# Substitutions in a nanobody against a Photorhabdus luminescens protein

The target is a protein from Photorhabdus luminescens subsp. laumondii TTO1, encoded in genome segment 1/17, and the sequence used may be one domain of it.

Target sequence: MKQKLFGQPYDESNPEWILKGYFDVMYQKGKNYFYDVIENIIKRHGFSTDGAYCNFPDMNSFFEEEHFEGVEFTWGYPPEQAPTIIVSEATCFKYVKLACEKYLQLHPEDTEQVKSLLVQLP

Its site combines an acidic helix, several strands and loops rich in aromatic residues. The binder is a 118-residue nanobody, numbered sequentially along its chain.

Starting design: QVQLQESGGGLVQAGGSLRLSCAASGTIFSGFNVGWYRQAPGKERELVAGIKYTGRTNYADSVKSRFTISRDNAKNTVYLQMNSLKPEDTAVYYCAARRYKQRNEYYWGQGTQVTVSS

A model of the two together, with the target as the first chain:
Amino acid sequence: MKQKLFGQPYDESNPEWILKGYFDVMYQKGKNYFYDVIENIIKRHGFSTDGAYCNFPDMNSFFEEEHFEGVEFTWGYPPEQAPTIIVSEATCFKYVKLACEKYLQLHPEDTEQVKSLLVQLP
Amino acid sequence: QVQLQESGGGLVQAGGSLRLSCAASGTIFSGFNVGWYRQAPGKERELVAGIKYTGRTNYADSVKSRFTISRDNAKNTVYLQMNSLKPEDTAVYYCAARRYKQRNEYYWGQGTQVTVSS
């Protein structure tokens, strides 16, 4: 049985469902992975694994697909064919906060660790 | 766990050719975008040539038509063929690789010296 933060089915009429899918994958990878994700996003560094991708722009990159405004999320594999959305940083951090809050509902024993991450959100 | 090793640098007369190799260990290169960069003394590191995981290539204007980047996924290696070398191509050349959309997997080699004498 898989615990999930948001859980399927996602409401695909709202394209932000891709962020819910991203955080569900990262949660299923384990606690340390989930914390690494949050810490990296706070620093505006993306964090990705096979099937779930989060990327911030790099305007100095050789590769044009890294030149954008906002935060890019992709859910699925292979990533070149998978659902993708670019959201504002405000929307990105809204979902980080929501993911942390859902994590606390499932893991109240981790309250101090998660609250230390929540105070770092903009 | 991933290591990139450049080879093929050296001293060459202007007009000559060199072939640089970037061999990867600890991963399979086929999912990576790979670039060759160079840094001359007192200058910032600059991109020379790149090859996407799809095989598409791009080049700096200063090396177009003279340099060719290619990849051999079976050998887990990316090459930079450098023809018609000029003294201004003198630099340390670095291979760098970043996995497509998994950009936290970003690796650099140690560099190989290319010196072009007039």
């Amino acid at each position: 049985m898989k615990q999930k933060l948001f859980g399927q089915p996602y409401d695909e009429s709202n394209p932000e469902w891709i962020l819910k899918g991203y955080f569900d994958v990262m949660y299923q990878k384990g606690k340390n992975y989930f914390y690494d994700v949050i810490e990296n996003i706070i620093k505006r560094h993306g964090f990705s694994t096979d099937g779930a991708y989060c990327n911030f722009p790099d305007m100095n990159s050789f590769f044009e697909e890294e030149h954008f405004e906002g935060v890019e999320f992709t859910w699925g594999y292979p990533p070149e064919q998978a659902p993708t959305i670019i959201v504002s940083e405000a929307t990105c951090f809204k979902y980080v906060k929501l993911a942390c809050e859902k994590y606390l509902q499932l893991h109240p024993e981790d309250t101090e660790q998660v609250k230390s991450l929540l105070v770092q959100l903009p | 766990q991933v290591q990139l090793q450049e080879s093929g640098g050296g001293l060459v007369q202007a007009g000559g050719s060199l072939r640089l190799s970037c061999a990867a260990s600890g991963t399979i290169f086929s999912g990576f975008n790979v670039g060759w960069y160079r840094q001359a003394p007192g200058k910032e590191r600059e991109l020379v040539a790149g090859i996407k995981y799809t095989g598409r290539t791009n080049y700096a204007d200063s090396v177009k038509s003279r340099f060719t980047i290619s990849r051999d996924n079976a050998k887990n290696t990316v090459y930079l063929q450098m023809n018609s070398l000029k003294p201004e191509d003198t630099a340390v050349y670095y291979c760098a690789a970043r996995r497509y959309k998994q950009r936290n997997e970003y690796y650099w080699g140690q560099g190989t010296q290319v010196t072009v004498s007039s």

On the target, the helix carries Glu64, Glu65 and Glu66, just after the loop residues Phe62 and Phe63. The strands contribute Ser48, Tyr53, Asn55, Thr74 and Thr84, and another loop supplies Pro79 and Glu80. Every structure and outcome here is computed, and none is measured in an experiment.

## Lys52Ser and Asn58Val

In the binder's CDR2, Lys52 rests on target Phe63 and forms a salt bridge with Glu65, while Asn58 lies against target Phe62. Consider Lys52Ser with Asn58Val, which greatly improves predicted binding and becomes the running best.

Both new residues keep their aromatic neighbors. Binder Tyr100 gains contact with target Glu65, and binder Arg98 loses a bridge to target Asp58. Valine may suit a phenyl ring better than asparagine does, but neither substitution is tested alone.

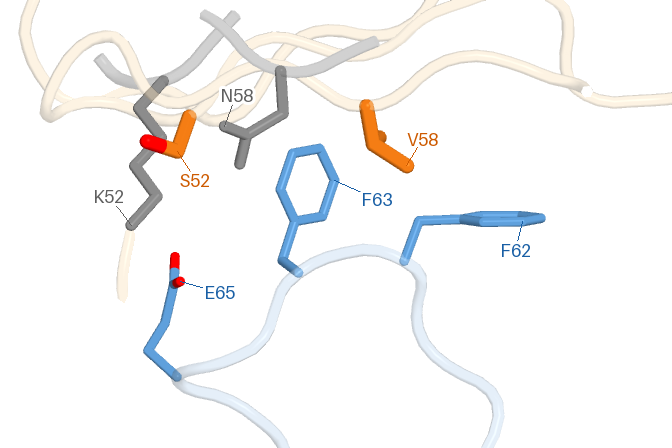
Lys52Ser and Asn58Val, with old side chains in gray, new ones in orange, and target Phe62, Phe63 and Glu65 in blue. In every panel, a dashed line is a polar contact in that particular model; the text goes by what most predictions agree on, which may be fewer bonds.

## Lys101Gly

Lys101 in CDR3 lies against target Tyr53, Thr74 and Pro79. Its side chain hydrogen-bonds to target Thr74, Thr84 and the Pro79 backbone, and its own backbone bonds to Ser48 and Asn55. For predicted binding, Lys101Gly is very harmful.

No reliable pose emerges. Glycine removes both the hydrocarbon stem and the amine, probably depriving the loop of an anchor.

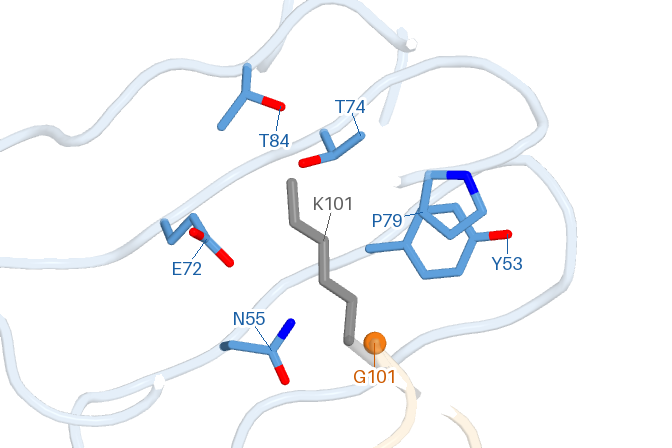
Lys101Gly laid onto the earlier pose, among target Tyr53, Thr74, Pro79 and Thr84.

## Asn104Asp

Asn104 in CDR3 hydrogen-bonds to the backbone of target Ser48. All told, the Asn104Asp variant is predicted to bind more weakly.

Aspartate holds no lasting contact, and binder Gln102 leaves target Thr49. The bond may need a donor, which asparagine has and aspartate lacks.

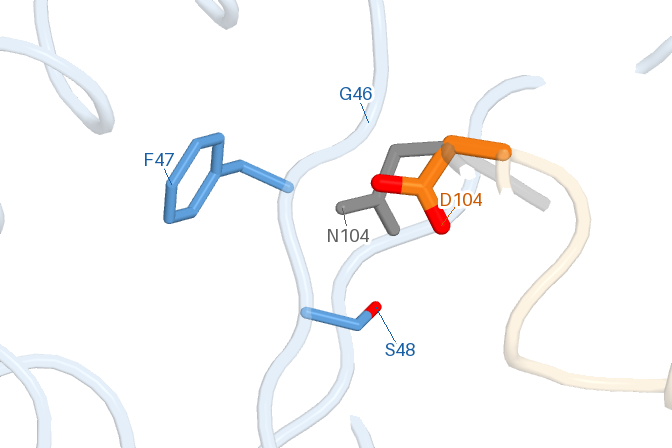
Asn104Asp beside target Gly46, Phe47 and Ser48.

## Arg103Ser

Arg103 in CDR3 forms a salt bridge with target Glu66 and hydrogen-bonds to Asn55 and the Phe56 backbone. Consider Arg103Ser, which sharply worsens modelled binding.

The nanobody can no longer be placed with confidence. Serine is uncharged and presumably too short to span these partners.

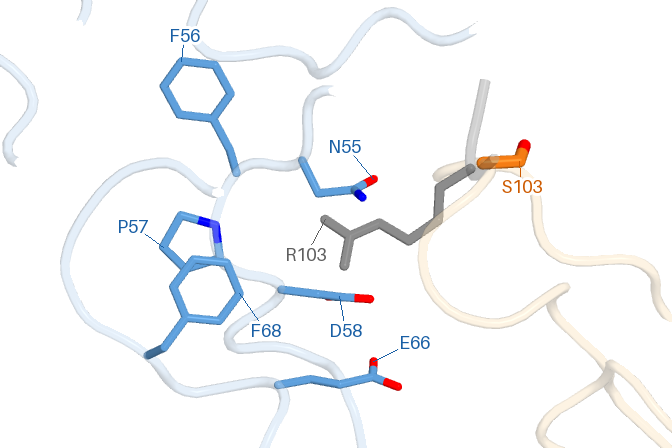
Arg103Ser near target Asn55, Phe56 and Glu66.

## Tyr100Phe

Tyr100 in CDR3 sits against target Glu65 and Glu80. For predicted binding, Tyr100Phe is inconsequential, and the running best keeps tyrosine.

Phenylalanine touches the same glutamates, suggesting that the ring does the packing and the hydroxyl adds little.

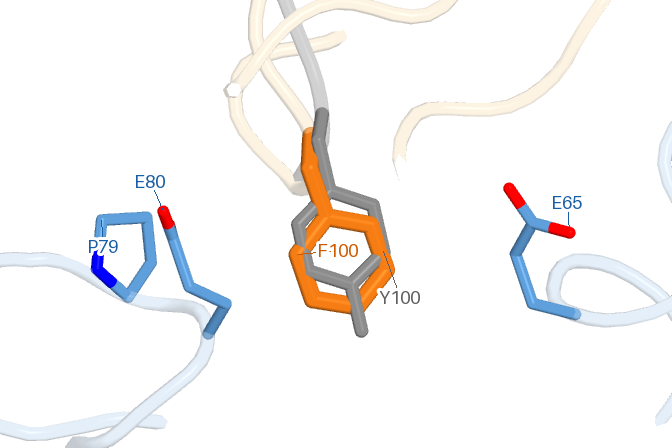
Tyr100Phe with target Glu65, Pro79 and Glu80.

## Ile51Phe and Gln102Glu

Ile51 in CDR2 only grazes target Phe63, while Gln102 in CDR3 contacts target Ser48, Thr49 and Tyr53. All told, the variant with Ile51Phe and Gln102Glu is expected to bind far more weakly.

There is no dependable pose to explain why. The larger ring could disturb CDR2, or the new negative charge could be unwelcome at an acidic site.

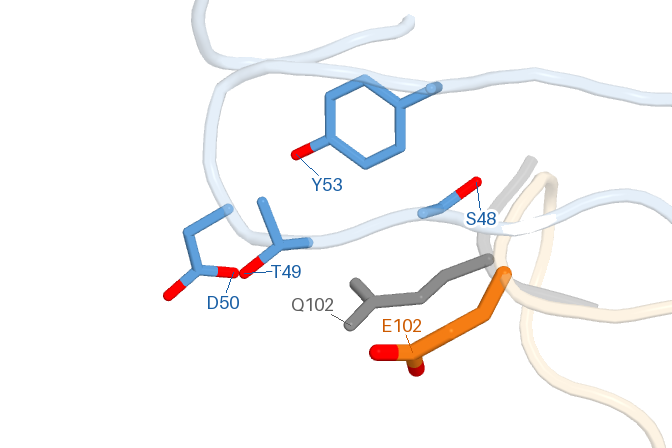
Gln102Glu beside target Ser48, Thr49, Asp50 and Tyr53.

## Lys101Arg and Asn104Ser

Binder Lys101 reaches target Thr74, Thr84 and Pro79, and binder Asn104 bonds to the target's Ser48 backbone. Consider Lys101Arg with Asn104Ser, which greatly weakens predicted binding.

The pose is uncertain, so retaining a positive charge is not enough in this pair. Arginine's broad tip may fit poorly where the amine sat, or serine may fall short of the target backbone.

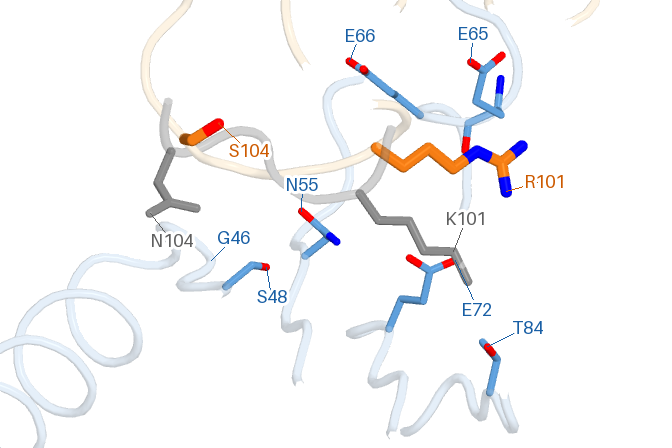
Lys101Arg and Asn104Ser laid onto the earlier pose, near target Ser48, Asn55, Glu72 and Thr84.

## Arg98His

Arg98 in CDR3 makes a salt bridge with target Glu66. For computed binding, Arg98His is beneficial, and it is carried forward.

Histidine hydrogen-bonds to the same glutamate and also leans on target Phe63. A compact polar ring seems well suited to this boundary between acidic and aromatic residues.

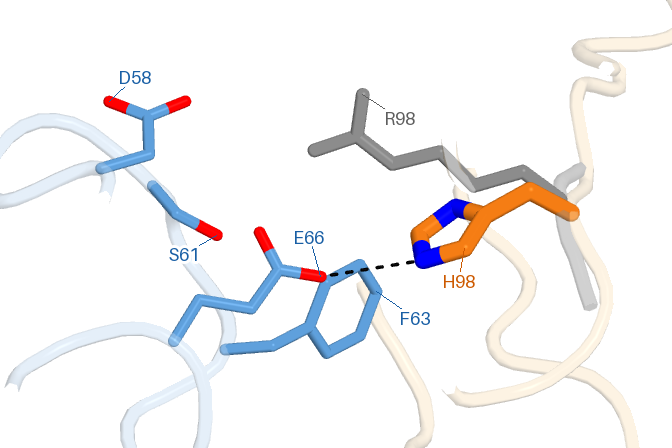
Arg98His among target Asp58, Ser61, Phe63 and Glu66.

## Thr54Lys and Gln102Phe

Thr54 in CDR2 has no stable target contact, and binder Gln102 rests on target Ser48 and Thr49. All told, the variant with Thr54Lys and Gln102Phe is predicted to bind about as before, and it is not kept.

Lysine finds no partner, phenylalanine preserves the packing, and binder Arg99 gains a bridge to target Asp50. Position 102 appears to tolerate a ring, although opposing effects could cancel.

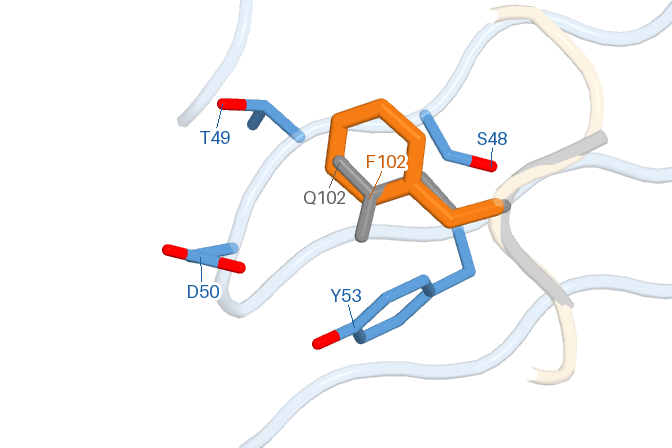
Gln102Phe against target Ser48, Thr49, Asp50 and Tyr53.

## Arg99Leu and Asn104Arg

Arg99 in CDR3 hydrogen-bonds to target Tyr77, touches Pro79 and pairs with Glu80, while binder Asn104 holds the target's Ser48 backbone. For predicted binding, Arg99Leu with Asn104Arg is severely harmful.

No convincing pose results. Leucine cannot make arginine's polar bonds, and arginine may be too long at position 104, so either could be responsible.

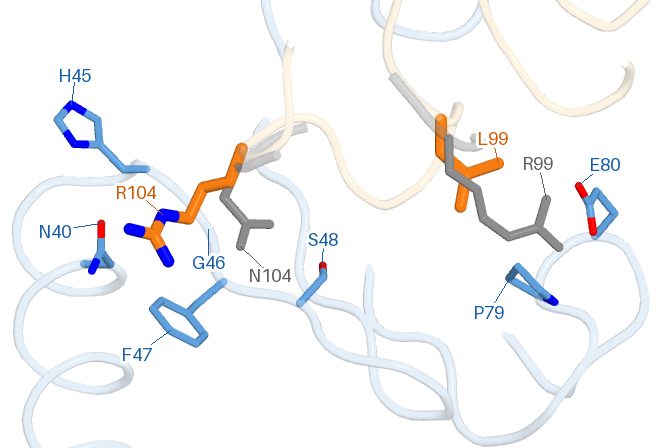
Arg99Leu and Asn104Arg with target Phe47, Ser48, Pro79 and Glu80.

## Tyr100Met and Arg103Ser

Binder Tyr100 contacts target Glu65, Pro79 and Glu80, and binder Arg103 engages target Asn55, Phe56 and Glu66. All told, the variant with Tyr100Met and Arg103Ser has much weaker modelled binding.

Its placement is unreliable. Arg103Ser alone has a similar effect, so it probably suffices here, and methionine's contribution remains unknown.

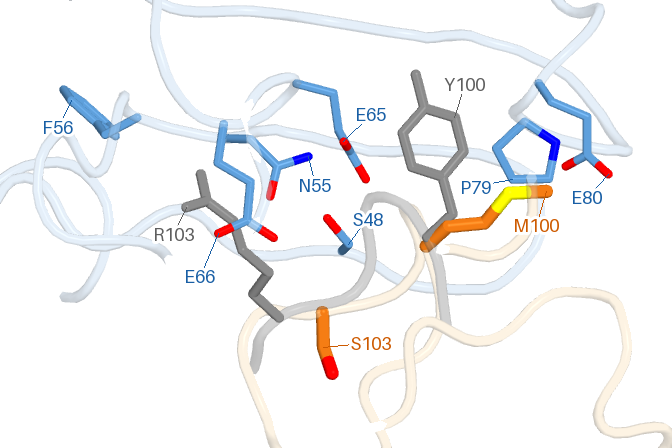
Tyr100Met and Arg103Ser laid onto the earlier pose, near target Asn55, Glu65, Glu66 and Glu80.

## Tyr53Asp and Arg56Glu

In CDR2, binder Tyr53 lies against target Glu80, and binder Arg56 bridges to target Glu64 and Glu65. Consider Tyr53Asp with Arg56Glu, which worsens predicted binding.

The aspartate sits near target Glu65 and Glu80, the new glutamate has no steady partner, and binder Lys101 loses its packing against target Pro79. Repulsion between like charges is a likely cause.

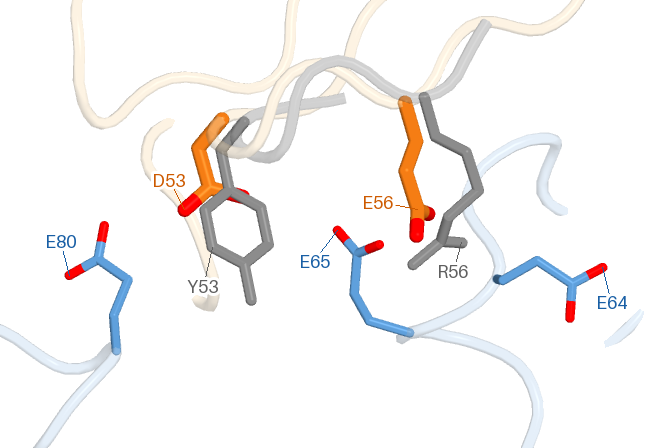
Tyr53Asp and Arg56Glu with target Glu64, Glu65 and Glu80.

## Thr54Lys and Val58Arg

Binder Thr54 makes no lasting contact, while binder Val58 rests on target Phe62. For expected binding, Thr54Lys with Val58Arg is beneficial, and both enter the running best.

Arginine still lies against the ring and adds a hydrogen bond to the target's Ser61 backbone, though binder Ser52 leaves target Phe63. Lys54 again has no partner. The contacts point to arginine, but lysine's charge could help at a distance.

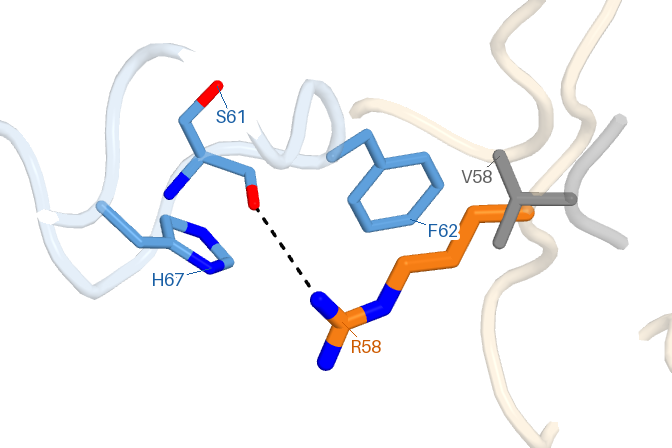
Val58Arg beside target Ser61, Phe62 and His67.

## Lys101Val and Gln102Ser

Binder Lys101 bonds through its amine to target Thr74, Thr84 and Pro79, and binder Gln102 touches target Ser48 and Thr49. All told, the variant with Lys101Val and Gln102Ser is predicted to bind far more weakly.

Valine retains contact with target Tyr53 and Pro79 and a backbone bond to Asn55, while serine merely brushes Ser48. Several contacts rearrange elsewhere. Packing alone seems a poor replacement for the amine's bonds, though serine may share the cost.

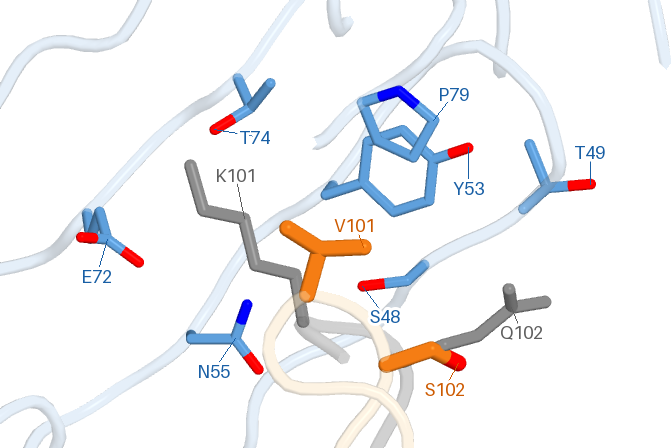
Lys101Val and Gln102Ser among target Ser48, Tyr53, Asn55, Thr74 and Pro79.

## Gln102His and Asn104Val

Binder Gln102 contacts target Ser48 and Thr49, while binder Asn104 touches target Phe47 and bonds to the Ser48 backbone. Consider Gln102His with Asn104Val, which lowers computed affinity.

Histidine keeps glutamine's contacts and adds target Tyr53, but valine only skims target Gly46, Phe47 and Ser48. As with Asn104Asp, the missing hydrogen bond is a plausible explanation.

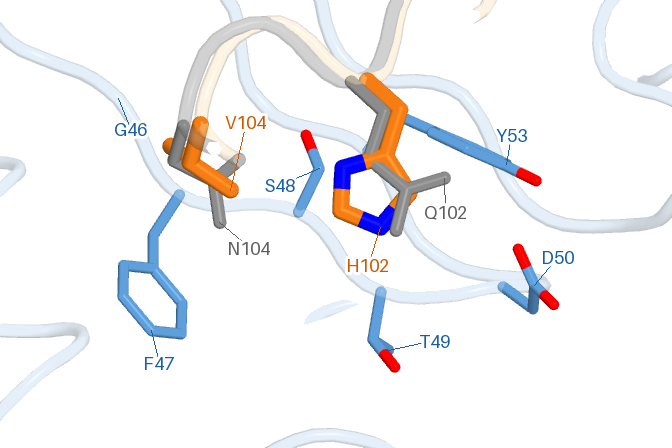
Gln102His and Asn104Val along target Phe47, Ser48, Thr49 and Tyr53.

## Asn33Asp and Lys101Gly

Asn33 in CDR1 lies against target Phe63, and binder Lys101 bonds to the target's strands and Pro79. For predicted binding, Asn33Asp with Lys101Gly is very harmful.

The pose shifts, leaving glycine with faint contacts and separating binder His98 from its partners. Aspartate stays on target Phe63 but sits near the like charge of Glu66. Lys101Gly is costly by itself, so aspartate's share is unclear.

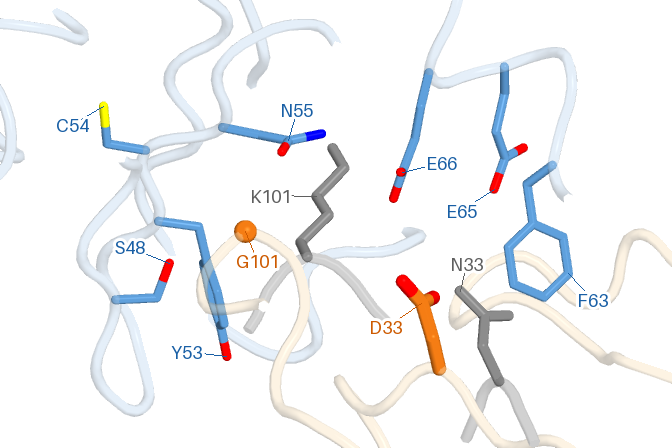
Asn33Asp and Lys101Gly with target Ser48, Asn55, Phe63 and Glu66.

## Tyr53Arg and Arg56Val

Binder Tyr53 now touches target Glu65 and Glu80, and binder Arg56 bridges to target Glu64. All told, the variant with Tyr53Arg and Arg56Val is predicted to bind far more strongly and becomes the running best.

Binder Arg53 and the previously unpaired Lys54 both form salt bridges with target Glu65. Target Glu64 rests against binder Val56 and accepts a hydrogen bond from binder Ser52. Net charge is unchanged, so the pair's gain probably comes from better placement of charge.

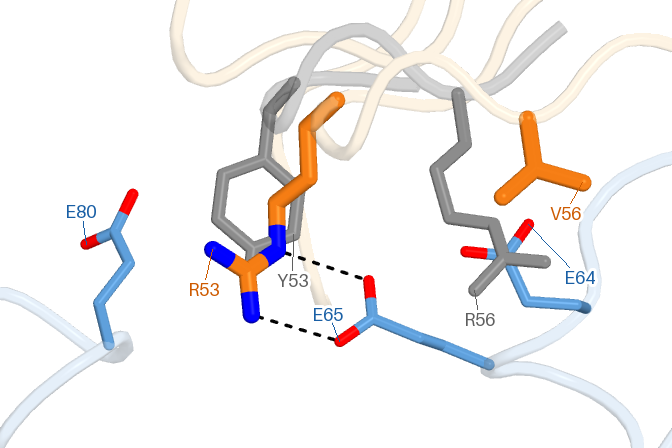
Tyr53Arg and Arg56Val with target Glu64, Glu65 and Glu80.

## Arg53Asn and Tyr100Asn

Binder Arg53 pairs with target Glu65, and binder Tyr100 contacts target Glu65, Pro79 and Glu80. Consider Arg53Asn with Tyr100Asn, which greatly worsens modelled binding.

The nanobody adopts another pose, with its Asn53 bonded to target Asn55 and its Asn100 to target Gly46, Phe56 and Glu66. These bonds apparently cannot make up for the lost salt bridge and ring packing.

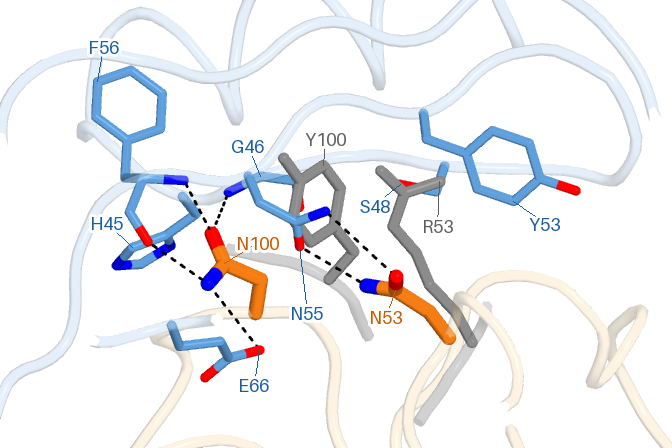
Arg53Asn and Tyr100Asn, with the old binder laid onto the new pose, near target Gly46, Asn55, Phe56 and Glu66.

## What this target wants from a binder

The best design overall carries Lys52Ser, Tyr53Arg, Thr54Lys, Arg56Val, Asn58Arg (by way of valine) and Arg98His. Its interface is confidently modelled, and its predicted binding is far better than that of the start.

Final design: QVQLQESGGGLVQAGGSLRLSCAASGTIFSGFNVGWYRQAPGKERELVAGISRKGVTRYADSVKSRFTISRDNAKNTVYLQMNSLKPEDTAVYYCAAHRYKQRNEYYWGQGTQVTVSS

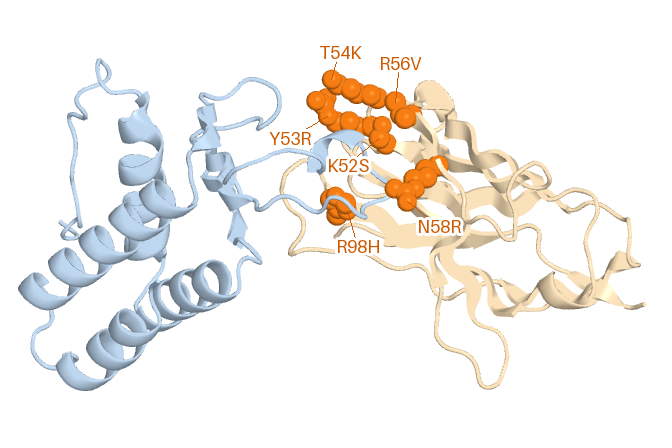
The final complex, with the target in pale blue, the binder in pale orange and side chains that differ from the start as orange spheres.

In CDR3, the predictions favor Lys101 reaching target Thr74 and Thr84, Arg103 pairing with target Glu66, and Asn104 bonding to the target's Ser48 backbone. They prefer histidine at binder position 98, beside target Phe63 and Glu66, and accept tyrosine or phenylalanine at 100.

In CDR2, they favor positive side chains at 53 and 54 facing target Glu65, together with the smaller Ser52 and Val56 beside target Glu64. Arginine at binder position 58 offers both packing against target Phe62 and a bond to the neighboring backbone.

The predictions disfavor shortening binder residues 101 or 103, giving up the amide at 104, and variants that add acidic side chains facing this already acidic site.